Biochemist: What is the target, and where does the binder sit?

Structural biologist: It is a carrier domain-containing protein from Paenibacillus, possibly just one domain of it. The site is a helical surface mixing hydrophobic side chains with polar ones, many of them glutamates.

Biochemist: The target sequence is: MNKISTKRKEIFEVLSEYLMLSEGSNEETDFDKDKLDSFDKINLLIILEEYSDNEISIMDLFECKKIGDLCDLCF

The starting design, an 89-residue minibinder, is: SALDLVDGEPPGEAIQRMAENLLEMAKEYVEYEREGDELRLKIVERLMRRNPGLIEELIEQKYGELTPEDREKAERYLKLIEFVRRMLN

In silico complex, binder last:
């Protein structure tokens, strides 16, 4: 099994749970950052940084439009 | 820094909300542990390990701007942090 594919699936599972994504959601699902308060955004950064070797900036988060973009930040 | 996300707020209110969120996470941790909800437990535990440091940093950065009342509250939040850290050990 590809380690990148396994890691990416785990990231999506965690994001789906934290963001309470609807059943049937996937990486093309829209990421609506405007529905998150400041603390949700802080916690989202904490979650993503668990899977990333690099620091993820606030600007990186704000540039995401889809869930797949959040996954991409970890690579 | 992640703390830039709260720069536009009165610091006492930001610290209080972060501490209140940490307390809610601690309650959720107990519930998820009892229920055996491994995914939610993993998520909340990660947040409980990282949020205390952010709260401490915010208190340290903004202490001089806090009212005496907010400083007293901050001292109580530091005790909450100690409790959360022991809970995770």
């Amino acid at each position: 099994m590809n380690k990148i594919s396994t890691k990416r699936k785990e990231i999506f599972e965690v994001l789906s749970e934290y963001l309470m994504l609807s059943e049937g959601s996937n990486e093309e699902t829209d990421f609506d950052k405007d529905k998150l308060d400041s603390f949700d955004k802080i916690n989202l950064l904490i979650i993503l940084e668990e899977y990333s070797d690099n620091e993820i900036s606030i600007m990186d988060l704000f540039e995401c439009k889809k869930i797949g973009d959040l996954c991409d930040l970890c690579f | 820094s992640a703390l830039d996300l709260v720069d536009g707020e009165p610091p006492g209110e930001a610290i209080q909300r972060m501490a209140e969120n940490l307390l809610e996470m601690a309650k959720e941790y107990v519930e998820y542990e009892r229920e055996g909800d491994e995914l939610r437990l993993k998520i909340v535990e990660r947040l409980m390990r990282r949020n205390p440091g952010l709260i401490e940093e915010l208190i340290e950065q903004k202490y001089g701007e806090l009212t005496p009342e907010d400083r007293e509250k901050a001292e109580r939040y530091l005790k909450l942090i100690e409790f959360v850290r022991r809970m995770l050990n």

Structural biologist: All the structures and effects on binding here are a model's predictions, plausible perhaps, but not measured.

Biochemist: Assume Ala2→Met is introduced into the binder. Is binding predicted to drop?

Structural biologist: No, it's predicted to rise sharply. In helix 1, alanine touches only the target's Ile42, while methionine also reaches Leu45 and Ile46. The longer side chain probably covers more of this hydrophobic patch. This candidate becomes the template, the running best on which further substitutions are made.

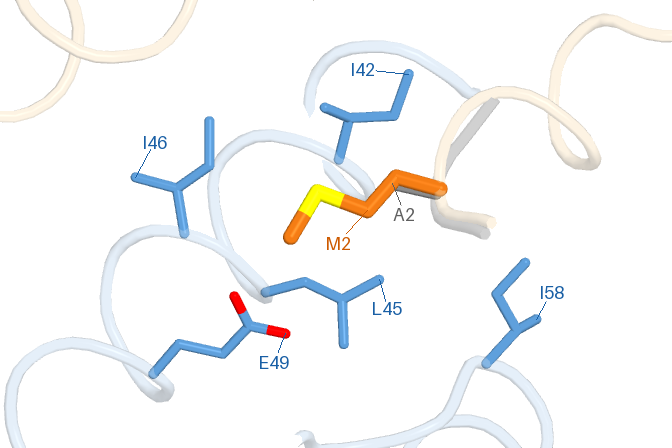
Ala2→Met, with the old side chain gray, the new one orange, and target residues including Ile42, Leu45 and Ile46 blue. These views use one predicted model apiece and draw its polar contacts as dashes; the discussion ignores those that don't recur across predictions.

Biochemist: Is Leu78→Lys deleterious to binding?

Structural biologist: No, it is predicted to be neutral. Neither side chain at this helix 4 position keeps contact with the target, which may be why the charge is tolerated. The template keeps leucine.

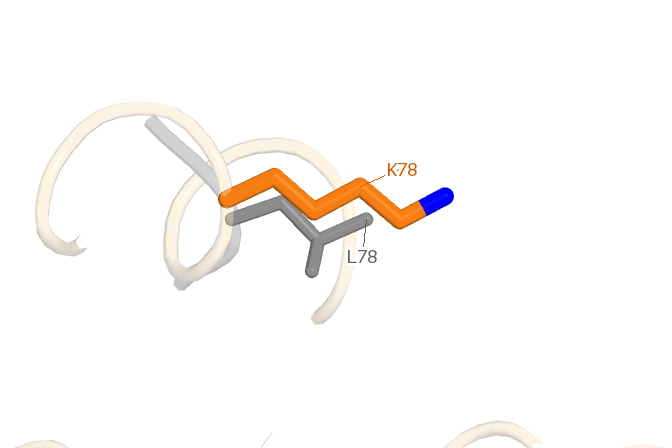
Leu78→Lys, with no target residue close enough to be drawn.

Biochemist: After Leu5→Ile, does the binder attach better?

Structural biologist: No, it is expected to attach far less well. Leucine, in helix 1, lies against the target's Lys41, Ile42, Ile58 and Phe62 and makes a backbone hydrogen bond to Ser38. Isoleucine still touches Ser38, but the hydrogen bond and the Phe62 contact go, and the binder shifts. Branching nearer the backbone seems to fit poorly here.

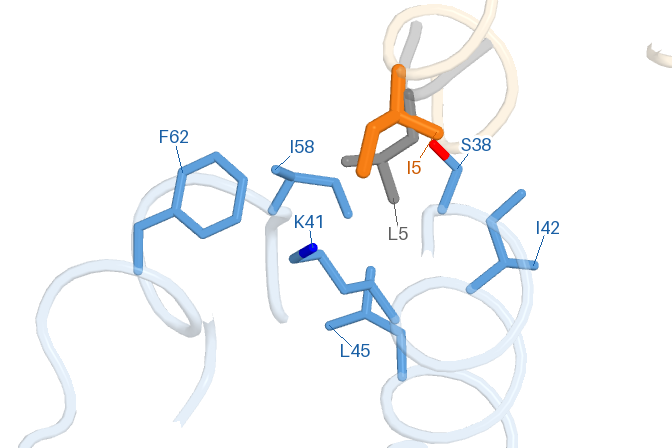
Leu5→Ile among target residues including Ser38, Ile42, Ile58 and Phe62.

Biochemist: Should the Met2→Ile candidate bind worse than the template?

Structural biologist: No, the prediction is about the same. Isoleucine retains the target's Ile42 and Leu45 while losing Ile46, and apparently covers enough of the patch. Methionine stays.

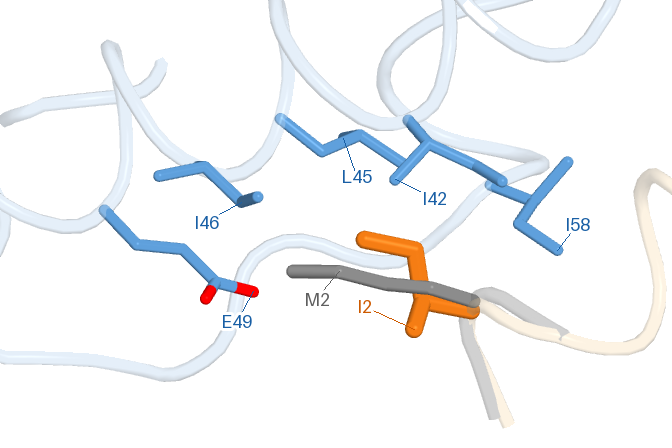
Met2→Ile beside the target's Ile42, Leu45 and Ile46.

Biochemist: Assume Lys42→Pro is introduced. Is binding predicted to drop?

Structural biologist: Yes, it's predicted to drop steeply. The lysine, in helix 3, forms a salt bridge with the target's Glu10, and with proline the binder cannot be placed reliably. Proline removes the charge and may also distort the helix.

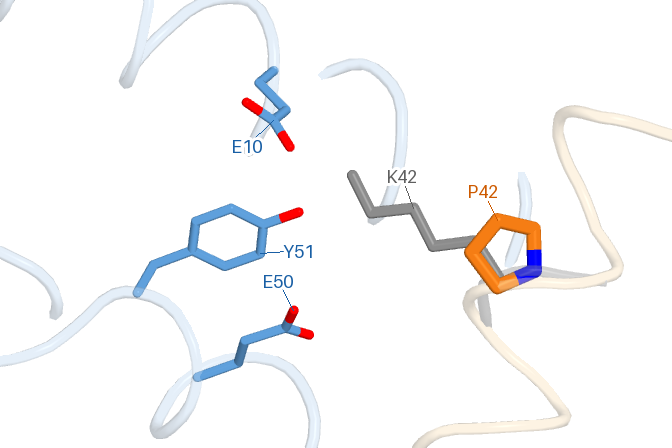
Lys42→Pro laid onto the template's pose, near the target's Glu10, Glu50 and Tyr51.

Biochemist: Is Lys42→Glu deleterious?

Structural biologist: Yes, it is predicted to be strongly deleterious, again with no dependable binding arrangement. Glutamate suits a helix but would put a negative charge by the target's Glu10. Together, these substitutions suggest that the positive charge itself matters.

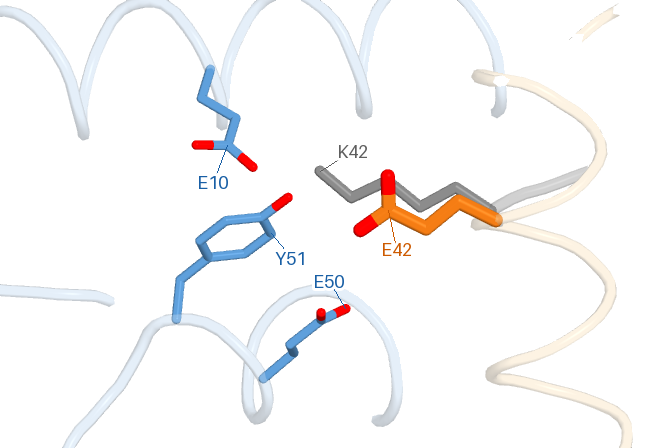
Lys42→Glu laid onto the template's pose, near the target's Glu10, Glu50 and Tyr51.

Biochemist: Does the binder attach better after Leu47→Thr?

Structural biologist: No, its predicted attachment is much weaker. This helix 3 leucine nestles against the target's Asn43, Ile46 and Ile47, whereas the threonine candidate has no convincing placement. Threonine is shorter and more polar, and probably cannot fill that space.

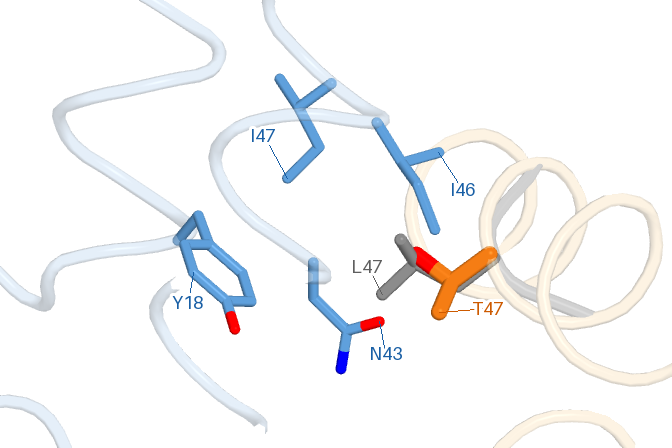
Leu47→Thr overlaid on the template's pose, with the target's Tyr18, Asn43, Ile46 and Ile47.

Biochemist: Should the Leu47→His candidate bind worse than the template?

Structural biologist: Yes, far worse by prediction, and its position on the target is also uncertain. Histidine offers more bulk than threonine, but as a flat, polar ring. The target's Ile46 and Ile47 seem to prefer an aliphatic partner like leucine.

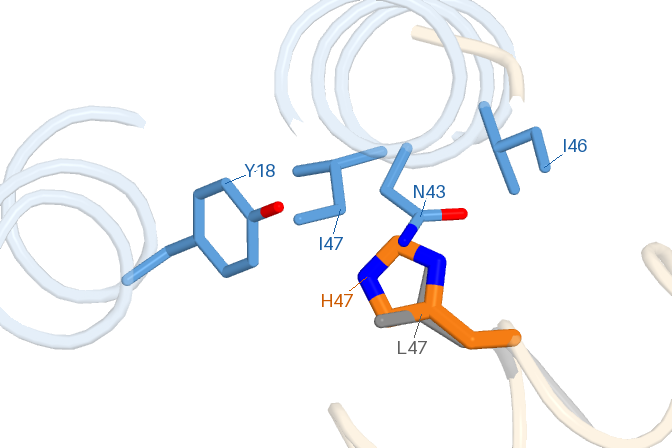
Leu47→His overlaid on the template's pose, with the target's Tyr18, Asn43, Ile46 and Ile47.

Biochemist: Suppose Gln61→Arg is introduced. Is binding predicted to drop?

Structural biologist: No, it's predicted to rise. Neither residue at this helix 3 position holds a contact with the target, although elsewhere the binder's Arg17 gains a salt bridge to the target's Asp37. Extra positive charge may suit an acidic target, but local contacts don't explain the gain. This candidate becomes the template.

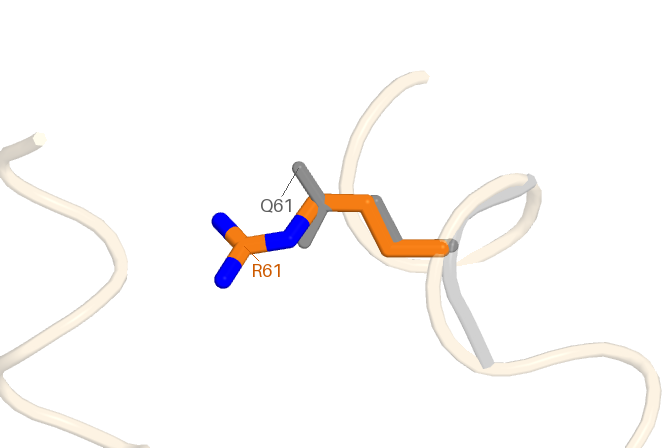
Gln61→Arg, with no target residue near enough to be shown.

Biochemist: Is the reversion Met2→Ala deleterious?

Structural biologist: Yes, it is computed to be deleterious. Alanine keeps the target's Ile42 but gives up Leu45 and Ile46. That supports the idea that this patch needs a larger hydrophobic side chain, so methionine stays.

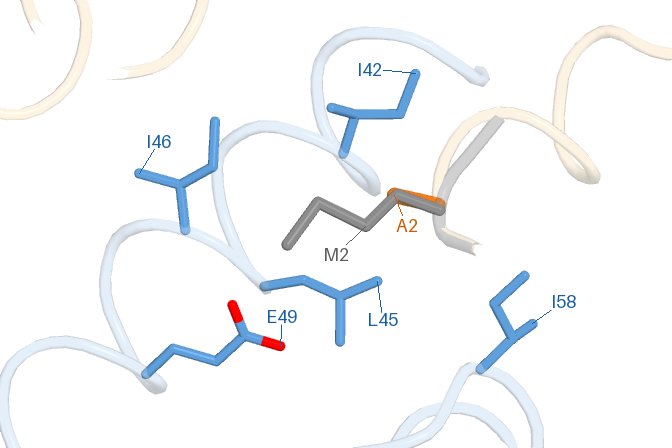
Met2→Ala beside the target's Ile42, Leu45 and Ile46.

Biochemist: After Leu39→Lys, does the binder attach better?

Structural biologist: No, it is modelled as attaching far less well. Leucine, in helix 3, rests against the target's Glu13 and Glu17. Lysine might seem a natural partner for them, yet it makes no lasting contact and the binder moves. Leucine's value probably lies in its fit against the nonpolar parts of those side chains.

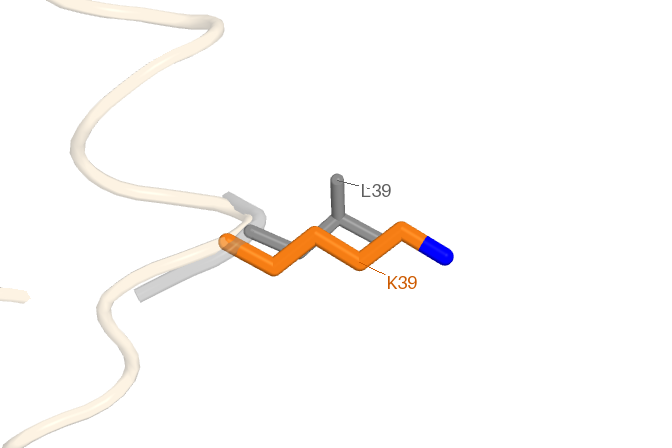
Leu39→Lys, with the old binder laid onto the new pose and no target residue close enough to be drawn.

Biochemist: Should the Ile43→Glu candidate bind worse than the template?

Structural biologist: Yes, it is expected to bind much worse. Isoleucine, in helix 3, meets the target's Val14 and Glu17, and with glutamate no trustworthy complex emerges. The substitution likely sacrifices hydrophobic contact while bringing like charges together.

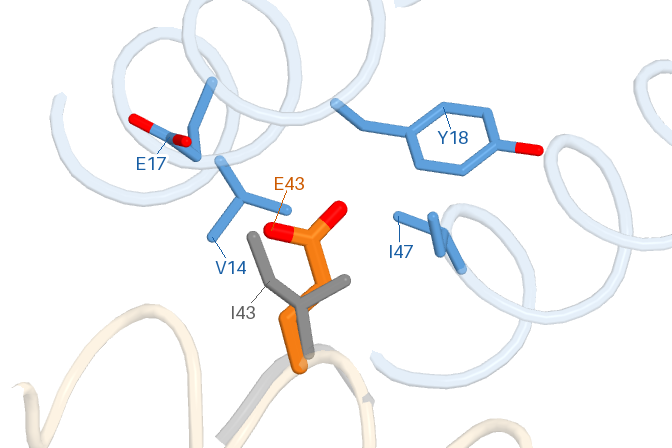
Ile43→Glu laid onto the template's pose, with the target's Val14, Glu17, Tyr18 and Ile47.

Biochemist: Assume Arg46→Tyr is introduced. Is binding predicted to drop?

Structural biologist: Yes, it's predicted to drop a long way. This helix 3 arginine lies along the target's Glu50, while the tyrosine candidate cannot be positioned with confidence. A broad, rigid ring may be hard to accommodate there.

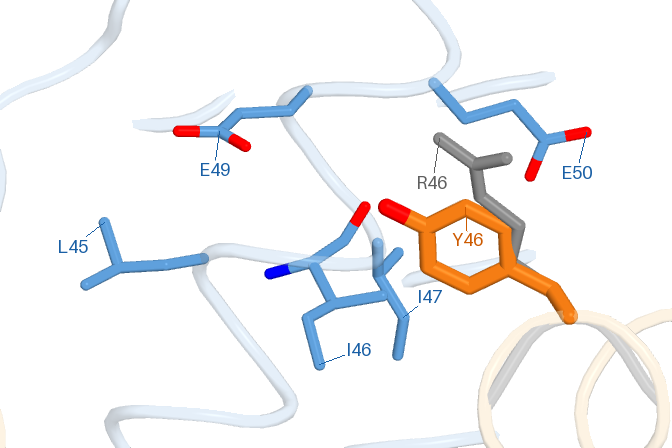
Arg46→Tyr overlaid on the template's pose, near the target's Ile46, Ile47 and Glu50.

Biochemist: Is Leu39→Thr deleterious?

Structural biologist: Yes, severely so in the prediction. Threonine keeps the target's Glu17 but loses Glu13, and the binder's Arg40 and Ile43 also stop packing against Glu17. As with lysine, a polar replacement seems unable to reproduce leucine's fit.

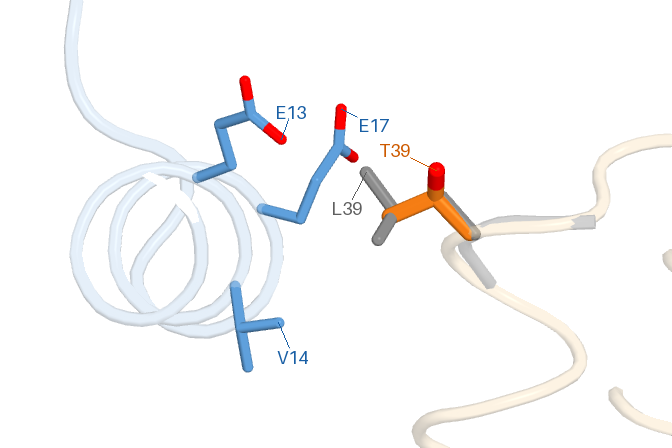
Leu39→Thr beside the target's Glu13, Val14 and Glu17.

Biochemist: Does the binder attach better after Asp4→Ile?

Structural biologist: No, it is predicted to attach far less well, with no clear placement on the target. The aspartate, in helix 1, only grazes the target's Ile58, so the contacts don't explain so large a loss. It might help stabilize the start of its helix.

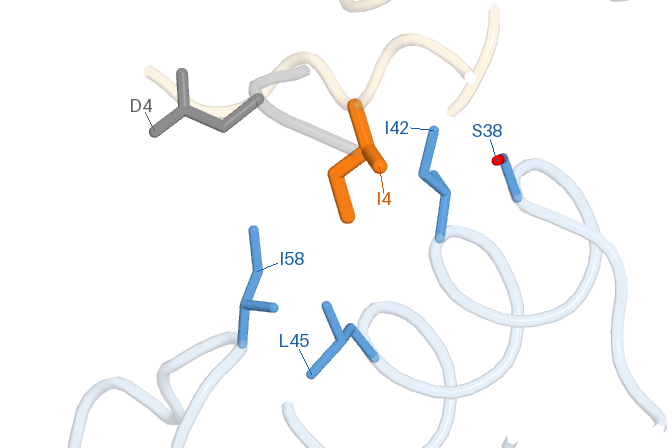
Asp4→Ile laid onto the template's pose, with the target's Ser38, Ile42, Leu45 and Ile58.

Biochemist: Should the Arg50→Tyr candidate bind worse than the template?

Structural biologist: Yes, its computed binding is much worse. From helix 3, both side chains touch the target's Ile46, but only arginine forms a salt bridge with Glu49. The binder's Arg46 gains contact with the target's Ile46, while the binder's Leu5 and Arg17 lose the target's Phe62 and Phe39, respectively. The missing charge pair and those distant losses may both contribute.

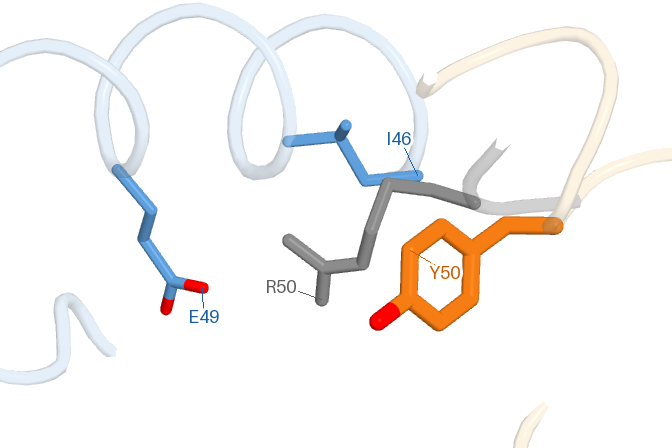
Arg50→Tyr beside the target's Ile46 and Glu49.

Biochemist: Suppose Arg46→Ile is introduced. Is binding predicted to drop?

Structural biologist: No, it's predicted to rise. Isoleucine keeps contact with the target's Glu50 and adds Ile47. The binder's Leu39 also gains the target's Val14, and the binder's Leu54 reaches the target's Ile46. Arginine here has no steady salt bridge in the template, and a compact hydrophobic group apparently fits where tyrosine's ring does not. This candidate becomes the template.

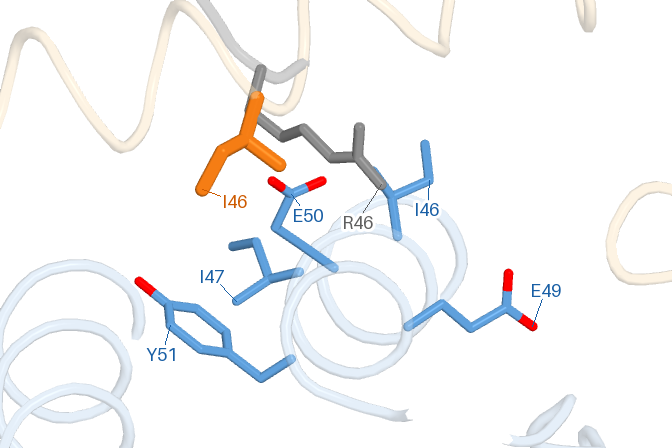
Arg46→Ile among target residues including Ile46, Ile47 and Glu50.

Biochemist: Is Arg17→Lys deleterious?

Structural biologist: No, it is expected to be neutral. In helix 2, arginine just brushes the target's Phe39, and lysine sits against it more fully. Both are long and positively charged, which may make them interchangeable here. Arginine stays.

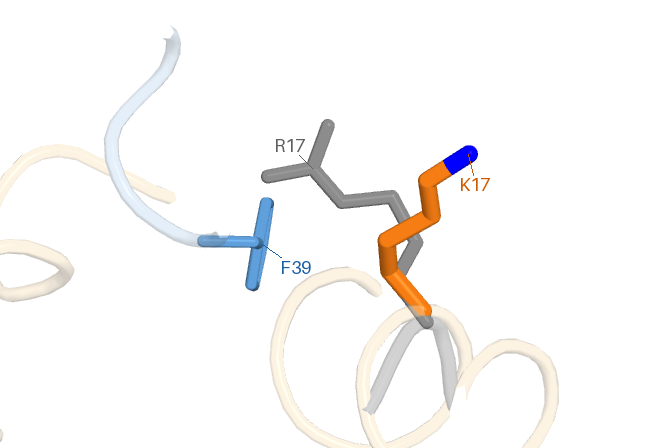
Arg17→Lys beside the target's Phe39.

Biochemist: Which design is best overall?

Structural biologist: The one carrying Ala2→Met, Gln61→Arg and Arg46→Ile. It is predicted to bind far better than the starting design, and its interface is modelled with confidence.

Its sequence is: SMLDLVDGEPPGEAIQRMAENLLEMAKEYVEYEREGDELRLKIVEILMRRNPGLIEELIERKYGELTPEDREKAERYLKLIEFVRRMLN

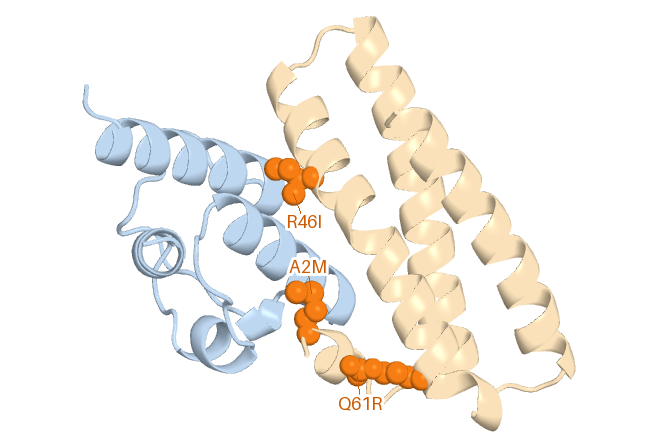
The whole final complex, with the target pale blue, the binder pale orange, and the side chains that differ from the start as orange spheres.

Biochemist: What does this target want from a binder?

Structural biologist: The predictions favor well-fitted hydrophobic side chains flanked by positive charges. In binder helix 1, that means methionine or isoleucine at position 2 and leucine at 5, covering the patch around the target's Ile42. In binder helix 3, they favor Leu39, Ile43, Ile46 and Leu47, facing the surface around the target's Val14, Ile46 and Ile47.

The binder's Lys42 and Arg50 pair with the target's Glu10 and Glu49 and appear worth keeping, as do the binder's Asp4 and Arg61, for less clear reasons. The binder's Arg40 and Asn51 make polar contacts with the target's Glu17 and Asn43, though no substitution tests them.

On the binder, the predictions argue against alanine at 2, isoleucine at 4 or 5, polar replacements at 39, 43 and 47, proline or glutamate at 42, and tyrosine at 46 or 50. A nearby target glutamate does not always call for a positive charge: at binder positions 39 and 46, an aliphatic side chain is predicted to serve better.